A lone arginine projecting from a strand stands out among the helices and loops that form this binding site on a MarR family transcriptional regulator from Desulfovibrionaceae. An 86-residue helical minibinder was set against the site and mutated in steps, each compared with the best design so far, called the baseline. All structures and effects on binding described here were computed, and none was measured.

Target sequence: MDRIGLMSEQWSKERPELESESMEIYGRLMIANKFAEKAMGAFLKSHGLINPEFDVLAVLRRAGDPYKLSVGELCEAALLTSGAMTNRIDKLVKKGLVDREINTDDRRGVHVVLTAEGFDLIDSIIHERFEVADKFIRCLSADDRKSLNGILKKLLSYYE

Starting binder sequence: MSYLANLPPEVQEKVIAIAKNYFAQKDKYDGDDEALERHFNEAVRQLKQVAREYGVSAEDGNPFLSEKADDTAMMDFLYIIKDALQ

Structure prediction before any mutation:
């Protein structure tokens, strides 16, 4: 019996009128997410990155050639606030992974672009990122993975 | 021509001071996204006060410095100033 099963039994004894199934599902999702975030954080730290920095690089990389977005487009795509984005961009510029393109005569404003080093870094580690995800779910059968992914899509569609 | 250089000299001086303080102080909030956002919002408040005081608006040809500017325009303006100072 796992930790959530134990907590569910404890509540059943103290407050037997409480239905446990929804809380068990919720609790297991939260715990699973904590382990996933820990594994991903360790991976990124080994490459001198934190999650928000990786997210900026990944967004730029996925945008396609020329791997360039406005700061506003980055905030929207990375789900970061304006102040947090300013800090992330500054850190990545100091690391030589992105550059700012500032066009003072252009209404497009400030853009952020991957450097050659930033492009090479994201491309060199993206496969390893997918491997971290694979390791996280390798205890599940192929059929279980399909079912879980389908269930999660269904749950998320309610909130979209 | 730069959206900074087109401003009156008094306005340039004020927005440069705000940007210098913003960039000089933000590193102490590193790792605290809520503090970083509060620090950014204060810089925005100060910039909007300058825009209001000196009557600067997007309709006067400055799409970044105005009392009604959104956060994206304000962020762009801070970077425009930072670049001009280098």
């Amino acid at each position: 019996m796992d930790r959530i099963g134990l907590m569910s039994e404890q509540w059943s004894k103290e407050r037997p009128e409480l239905e446990s199934e929804s809380m068990e599902i919720y609790g297991r999702l939260m715990i699973a997410n904590k382990f996933a975030e820990k594994a991903m954080g360790a991976f990124l730290k080994s490459h001198g990155l934190i999650n928000p920095e990786f997210d900026v690089l990944a967004v730029l990389r996925r945008a396609g050639d020329p791997y360039k977005l406005s700061v506003g487009e980055l905030c929207e795509a990375a789900l970061l606030t304006s102040g947090a984005m300013t800090n992330r961009i500054d850190k990545l510029v100091k690391k030589g992974l992105v550059d700012r393109e500032i066009n003072t005569d252009d209404r497009r404003g400030v853009h952020v672009v991957l450097t050659a080093e930033g492009f090479d870094l994201i491309d060199s580690i993206i496969h390893e990122r997918f491997e971290v995800a694979d390791k996280f779910i390798r205890c599940l059968s192929a059929d279980d993975r399909k079912s879980l992914n389908g269930i999660l899509k269904k749950l998320l569609s309610y909130y979209e | 021509m730069s959206y900074l250089a087109n401003l009156p000299p008094e306005v340039q001086e004020k927005v440069i001071a705000i940007a210098k303080n913003y960039f000089a102080q933000k590193d102490k909030y590193d790792g605290d996204d809520e503090a970083l956002e509060r620090h950014f919002n204060e810089a925005v408040r100060q910039l909007k006060q300058v825009a209001r005081e000196y009557g600067v608006s997007a309709e006067d040809g400055n799409p970044f410095l105005s009392e009604k500017a959104d956060d994206t325009a304000m962020m762009d303006f801070l970077y425009i100033i930072k670049d001009a100072l280098q």

## Step 1: D60N

The binder's Asp60 lay in a loop and had no steady contact with the target. Replacing it with asparagine left predicted binding about the same, and the baseline stood.

Asn60 made no steady contact either, so the lost charge probably had little to act on. Elsewhere, binder Asp76 gained a hydrogen bond to the backbone of target Val110, with no evident benefit.

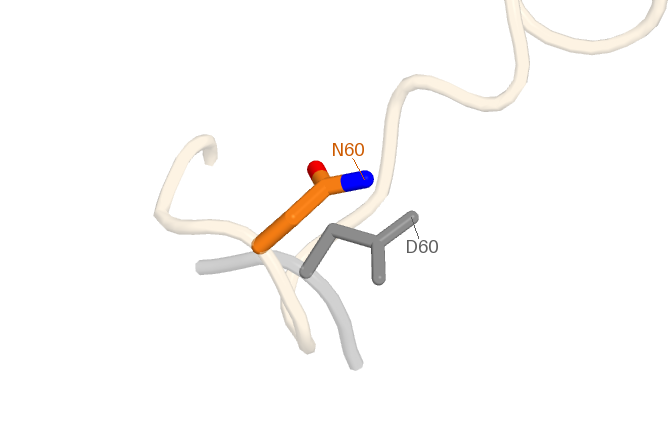
The D60N mutation, with the old side chain gray and the new one orange; target residues, blue in the close-ups, are too distant to appear here. The close-ups each come from a single predicted structure, whose polar contacts are dashed; only those that persist from model to model count as bonds in the text.

## Step 2: D30H

Asp30, in the loop after the binder's second helix, formed a hydrogen bond with target Asn87 and a salt bridge with target Lys91. With histidine there, the design ranked worse and was set aside.

His30 could not be placed with confidence, so its contacts were unknown. A bulkier, mostly neutral ring would plausibly be a poor substitute for a carboxylate beside a positive patch.

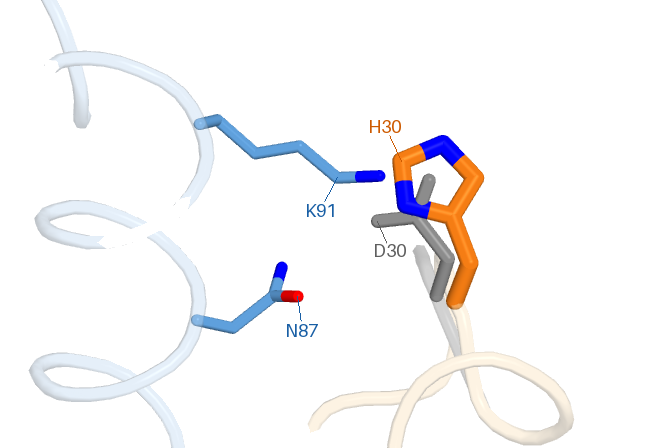
The D30H mutation beside target Asn87 and Lys91.

## Step 3: Y3N

Tyr3, in the binder's first helix, packed against Thr104 in a target loop. Asparagine in its place made little difference to the modelled interaction, and tyrosine was retained.

The smaller Asn3 only grazed Thr104, which suggested that the ring's packing had contributed little.

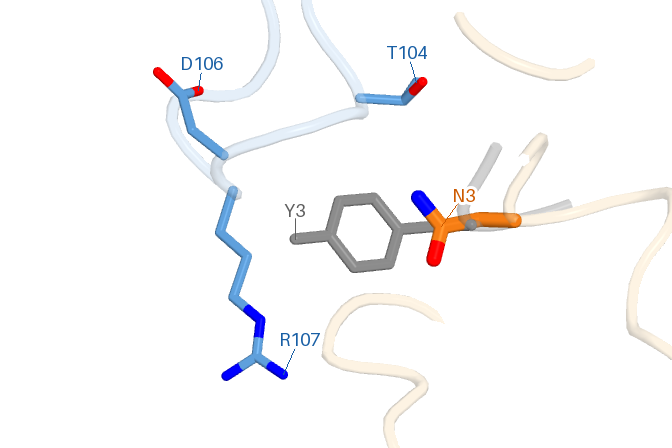
The Y3N mutation near target Thr104, Asp106 and Arg107.

## Step 4: L36V

In the binder's third helix, Leu36 rested against target Asn87. The valine variant ranked about level with the baseline and was not adopted.

Val36 packed against target Gly83 instead, one helical turn from Asn87. One modest contact had apparently been traded for another.

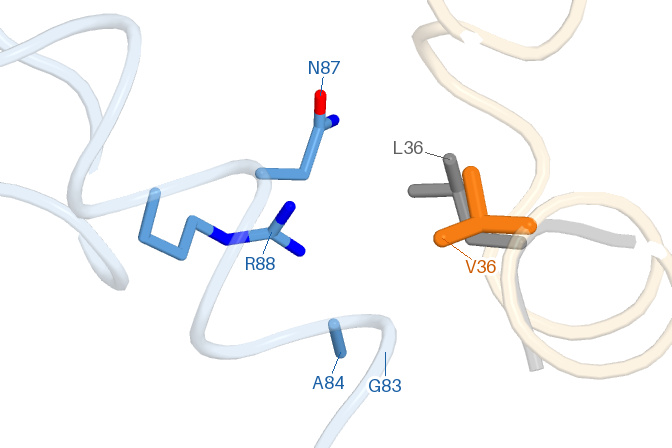
The L36V mutation facing target Gly83, Ala84, Asn87 and Arg88.

## Step 5: D33K+D71E

Asp33, in the binder's third helix, packed against target Ala84 and formed a salt bridge with Arg88. Asp71, in the fourth helix, only brushed target Ser82. Together, the two mutations were predicted to diminish binding, and neither was kept.

The positions of both new side chains were uncertain. A lysine near Arg88 could turn attraction into repulsion, but the effect of D33K could not be separated from that of D71E.

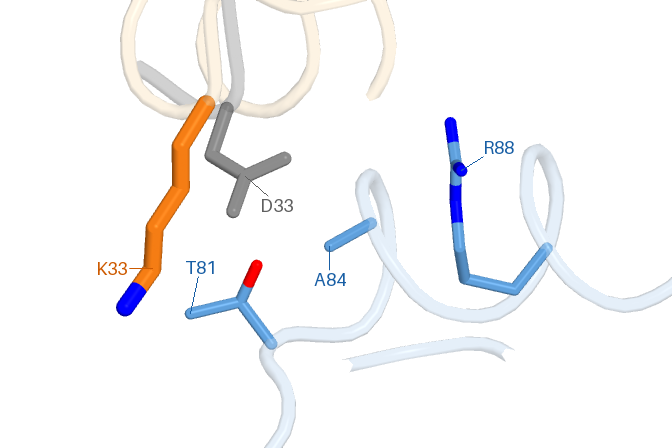
The D33K mutation near target Thr81, Ala84 and Arg88.

## Step 6: D33E+L36Q

This step changed the binder's Asp33, the partner of target Ala84 and Arg88, together with Leu36, which lay against target Asn87. The modelled interface neither improved nor deteriorated appreciably, so the starting design remained the baseline.

Glu33 preserved the packing and the salt bridge, and Gln36 still lay against Asn87. Binder Pro63 also met target Arg107, and the Asp76 hydrogen bond to Val110 reappeared. The pair was probably tolerated because the charge and the original contacts survived.

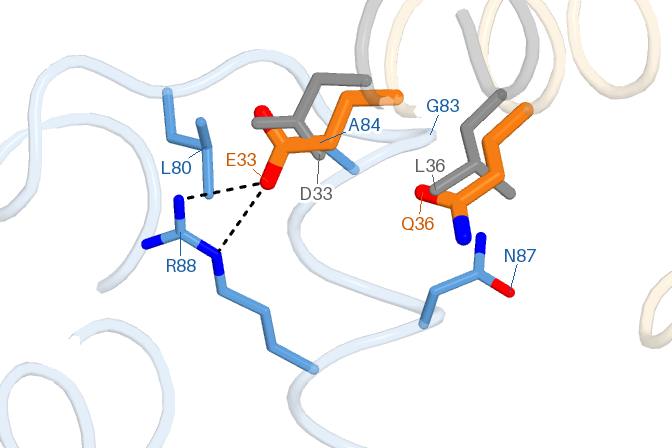
The D33E+L36Q mutations with target Ala84, Asn87 and Arg88 among the residues drawn.

## Step 7: Y3H

The binder's Tyr3, which packed on target Thr104, was next replaced by histidine. Predicted binding was essentially unchanged, and the mutation was not carried forward.

His3 had no steady target contact, although Asp76 again bonded to the Val110 backbone. As with asparagine, giving up the packing on Thr104 seemed to cost little.

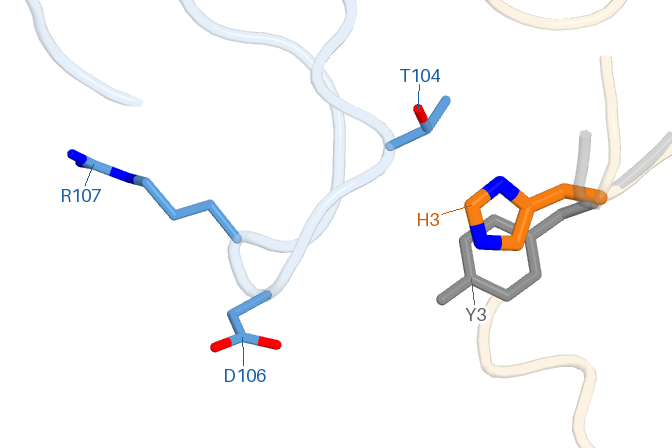
The Y3H mutation near target Thr104, Asp106 and Arg107.

## Step 8: M75I

Met75, in the binder's fourth helix, packed against target Val71 and Ser82. Isoleucine here was predicted to boost binding, and the variant became the new baseline.

Ile75 itself made only a glancing contact with target Thr86, so its own contacts did not explain the gain. Around it, however, binder Pro63 packed against target Arg107, Thr72 against Val71, and Ile80 against Val110. The shorter, less flexible side chain may have let the helix settle more closely on the target.

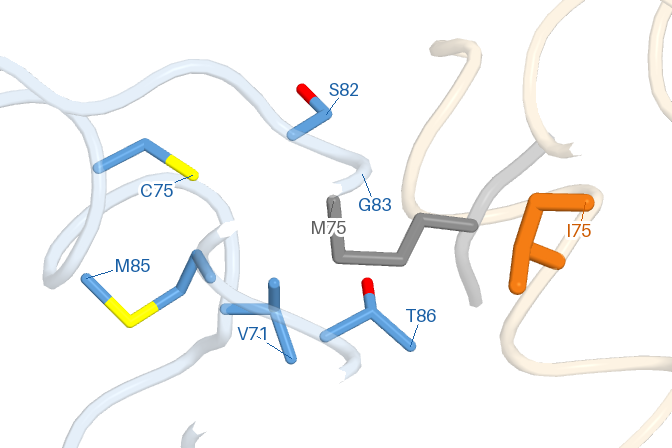
The M75I mutation among target residues including Val71, Cys75, Ser82 and Thr86.

## Step 9: Y79Q

One turn along the same binder helix, Tyr79 packed against target Thr86, Asp90 and Arg100, the strand arginine, and formed hydrogen bonds with the latter two. When it became glutamine, the modelled interaction got weaker, and the baseline kept its tyrosine.

Gln79 still packed and hydrogen-bonded with Arg100 but no longer reached Thr86 or Asp90. Binder Thr72, Ile80 and Asp83 lost packing as well, while Leu36 and Asp71 gained contacts. A slender amide probably could not fill the space that the ring had occupied.

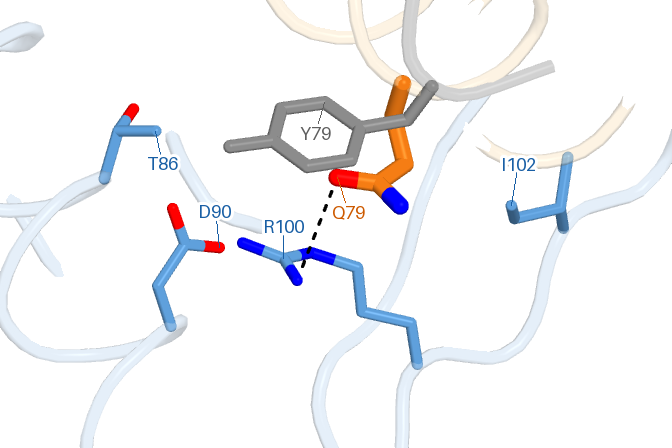
The Y79Q mutation with target Thr86, Asp90, Arg100 and Ile102.

## Step 10: Y79H

Histidine was then tried in place of binder Tyr79, whose ring lay among target Thr86, Asp90 and Arg100. This variant ranked worse than the baseline and was discarded.

His79 kept the hydrogen bonds to Asp90 and Arg100 but packed only against Arg100. At target Ile102, binder Ile80 replaced Asp83, and binder Phe64 lost contact with Arg107. Hydrogen bonding was apparently not enough when a smaller, more polar ring gave up packing.

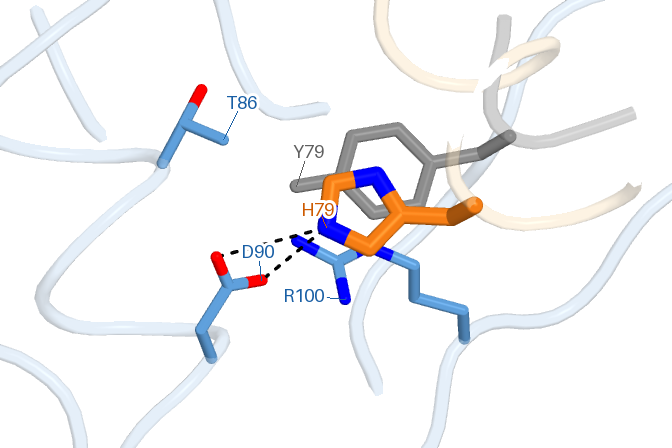
The Y79H mutation with target Thr86, Asp90 and Arg100.

## Step 11: I80F

The neighboring binder residue, Ile80, packed against target Val110. Predicted binding was weaker with phenylalanine, so isoleucine stayed.

Phe80 touched both Ile102 and Val110, binder Phe64 shifted from Arg107 to Val110, and binder Asp27 and Lys82 gained salt bridges. Yet Tyr79 lost its hydrogen bond to target Asp90, and Asp83 lost its packing on Ile102. The larger ring may have made its contacts by displacing its neighbors.

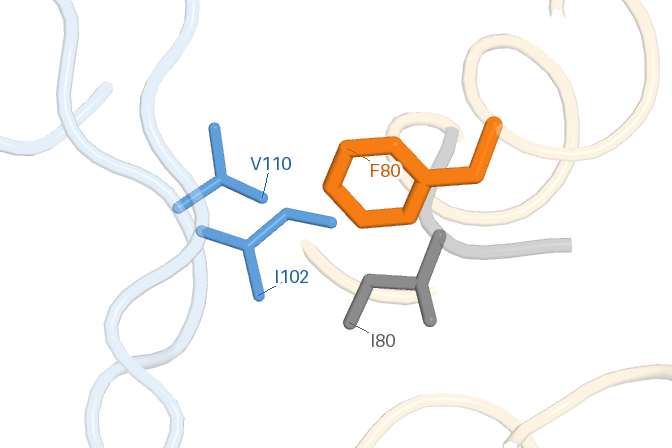
The I80F mutation against target Ile102 and Val110.

## Step 12: Y79F

This mutation removed only the hydroxyl of binder Tyr79, the residue that hydrogen-bonded to target Asp90 and Arg100 and packed against them and Thr86. The modelled interface improved, and Y79F joined M75I in the baseline.

Phe79 made no hydrogen bonds, but it kept the packing and extended it to target Ile89. In the binder's second helix, Tyr22, Phe23 and Lys26 gained packing against Thr86, Asp90 and Asn87, respectively. Binder Asp33 lost its contacts with Ala84 and Arg88, and Phe64 its contact with Arg107.

Together with the glutamine and histidine variants, this suggested that position 79 mainly needed a large nonpolar ring. Burying a polar group costs hydration, which the tyrosine's hydrogen bonds may not have repaid.

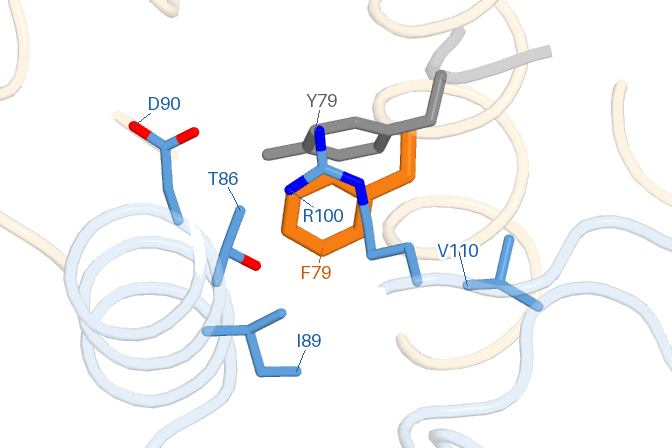
The Y79F mutation among target Thr86, Ile89, Asp90, Arg100 and Val110.

## Step 13: F23L

Phe23, in the binder's second helix, now packed against target Asp90. With leucine in its place the design ranked far worse, and the baseline was unchanged.

Leu23 had no steady target contact. Binder Lys26 and Asp30 lost packing against Asn87 and Lys91, and binder Lys82 came close to the like charge of target Arg100, although Asp33 regained Ala84. The size of the loss suggested that the ring supported the surrounding interface as well as making its own contact.

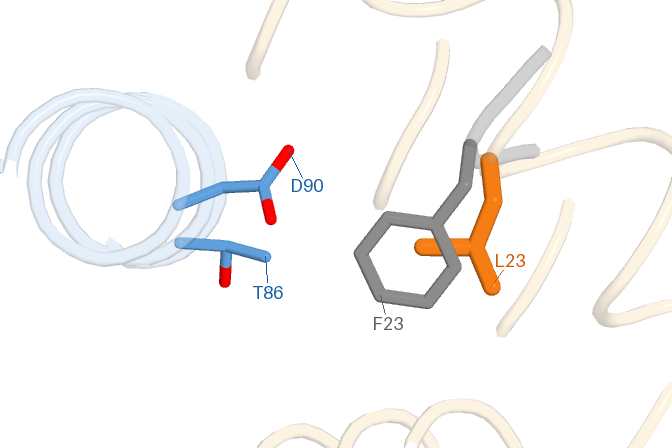
The F23L mutation near target Thr86 and Asp90.

## Step 14: D27E+K82W

Asp27, in the binder's second helix, formed salt bridges with target Lys91 and Lys94 while lying near the like-charged Asp90. Lys82, in the fourth helix, paired with Asp90 but lay near Lys94. Mutating both left the modelled interaction about as strong as before, and neither change was adopted.

Glu27 reproduced the contacts of aspartate, whereas Trp82 only skimmed Asp90 and Arg100. Removing the lysine eliminated both an attraction and a repulsion, which may have roughly cancelled.

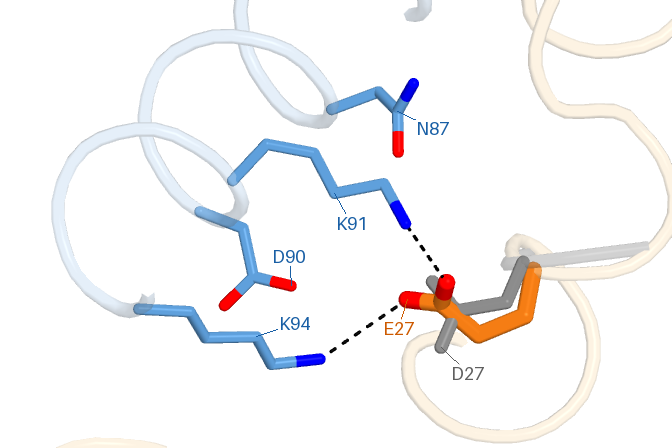
The D27E mutation facing target Asn87, Asp90, Lys91 and Lys94.

## Step 15: Y3S+K26L

In this baseline, binder Tyr3 made only faint contact with target Arg107. Lys26, in the second helix, packed against target Asn87 and Asp90, with a hydrogen bond to the former and a salt bridge to the latter, but sat close to the positive Lys91 and Lys94. Predicted binding was stronger for the double mutant, and both changes were kept.

Ser3 hydrogen-bonded to target Asp106 through its backbone and side chain. Leu26 gave up the polar bonds but kept the packing, without a positive charge beside the target's lysines. Binder Phe64 gained packing on Asp106 and Arg107, and Ile80 on Asp106. Binder Asp27 moved clear of Asp90, while Asp30 lost its contacts with Lys91.

Either the new hydrogen bonds or the relief of repulsion could have helped. Neither mutation was tested alone, so the credit could not be divided.

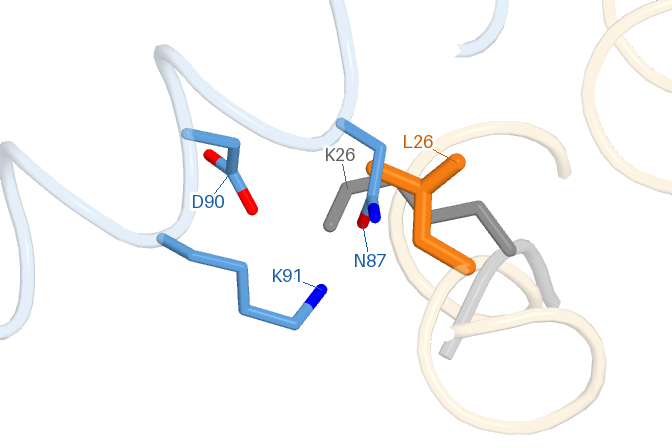
The K26L mutation beside target Asn87, Asp90 and Lys91.

## The resulting design

The best design carried Y3S+K26L+M75I+Y79F. It ranked far better than the starting binder, and its interface was predicted with confidence.

Final binder sequence: MSSLANLPPEVQEKVIAIAKNYFAQLDKYDGDDEALERHFNEAVRQLKQVAREYGVSAEDGNPFLSEKADDTAMIDFLFIIKDALQ

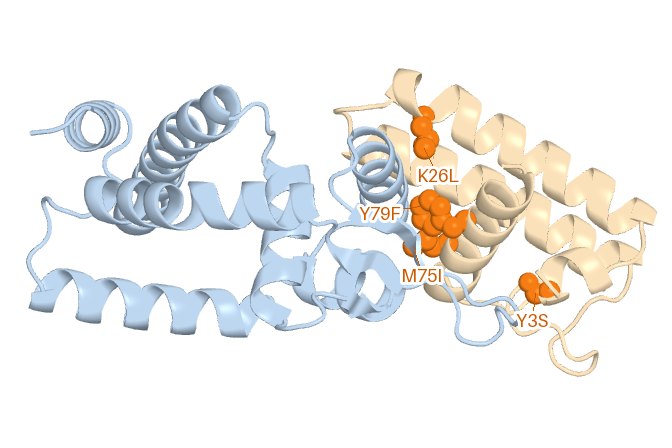
The final complex, with the target pale blue, the binder pale orange and the side chains that differ from the start shown as orange spheres.

## What the target wants

The predictions favored nonpolar packing against the target surface around Thr86, Ile89, Asp90 and Arg100. Phenylalanine served best at binder position 79, and keeping Phe23 mattered greatly. Isoleucine was preferred to methionine at 75, where it finally packed against target Val71 and Ser82, and to phenylalanine at 80, beside target Ile102. Serine at 3 and leucine at 26 were favored as a pair.

Acidic binder residues complemented the target's positive charges in the final model: Asp27 met Lys91, Asp30 met Arg88, and Asp83 met Arg100. Glu37 and Phe40 covered the stretch from target Thr81 to Gly83, and Phe64 and Asp76 engaged the loop around Gly109, though these positions were never varied. Positions 36 and 60 tolerated the substitutions tried.

The predictions argued against smaller polar side chains at 79, leucine at 23, added bulk at 80, histidine at 30 and the D33K+D71E combination. On this surface, they generally favored side chains that kept the nonpolar packing snug, even at the price of a hydrogen bond.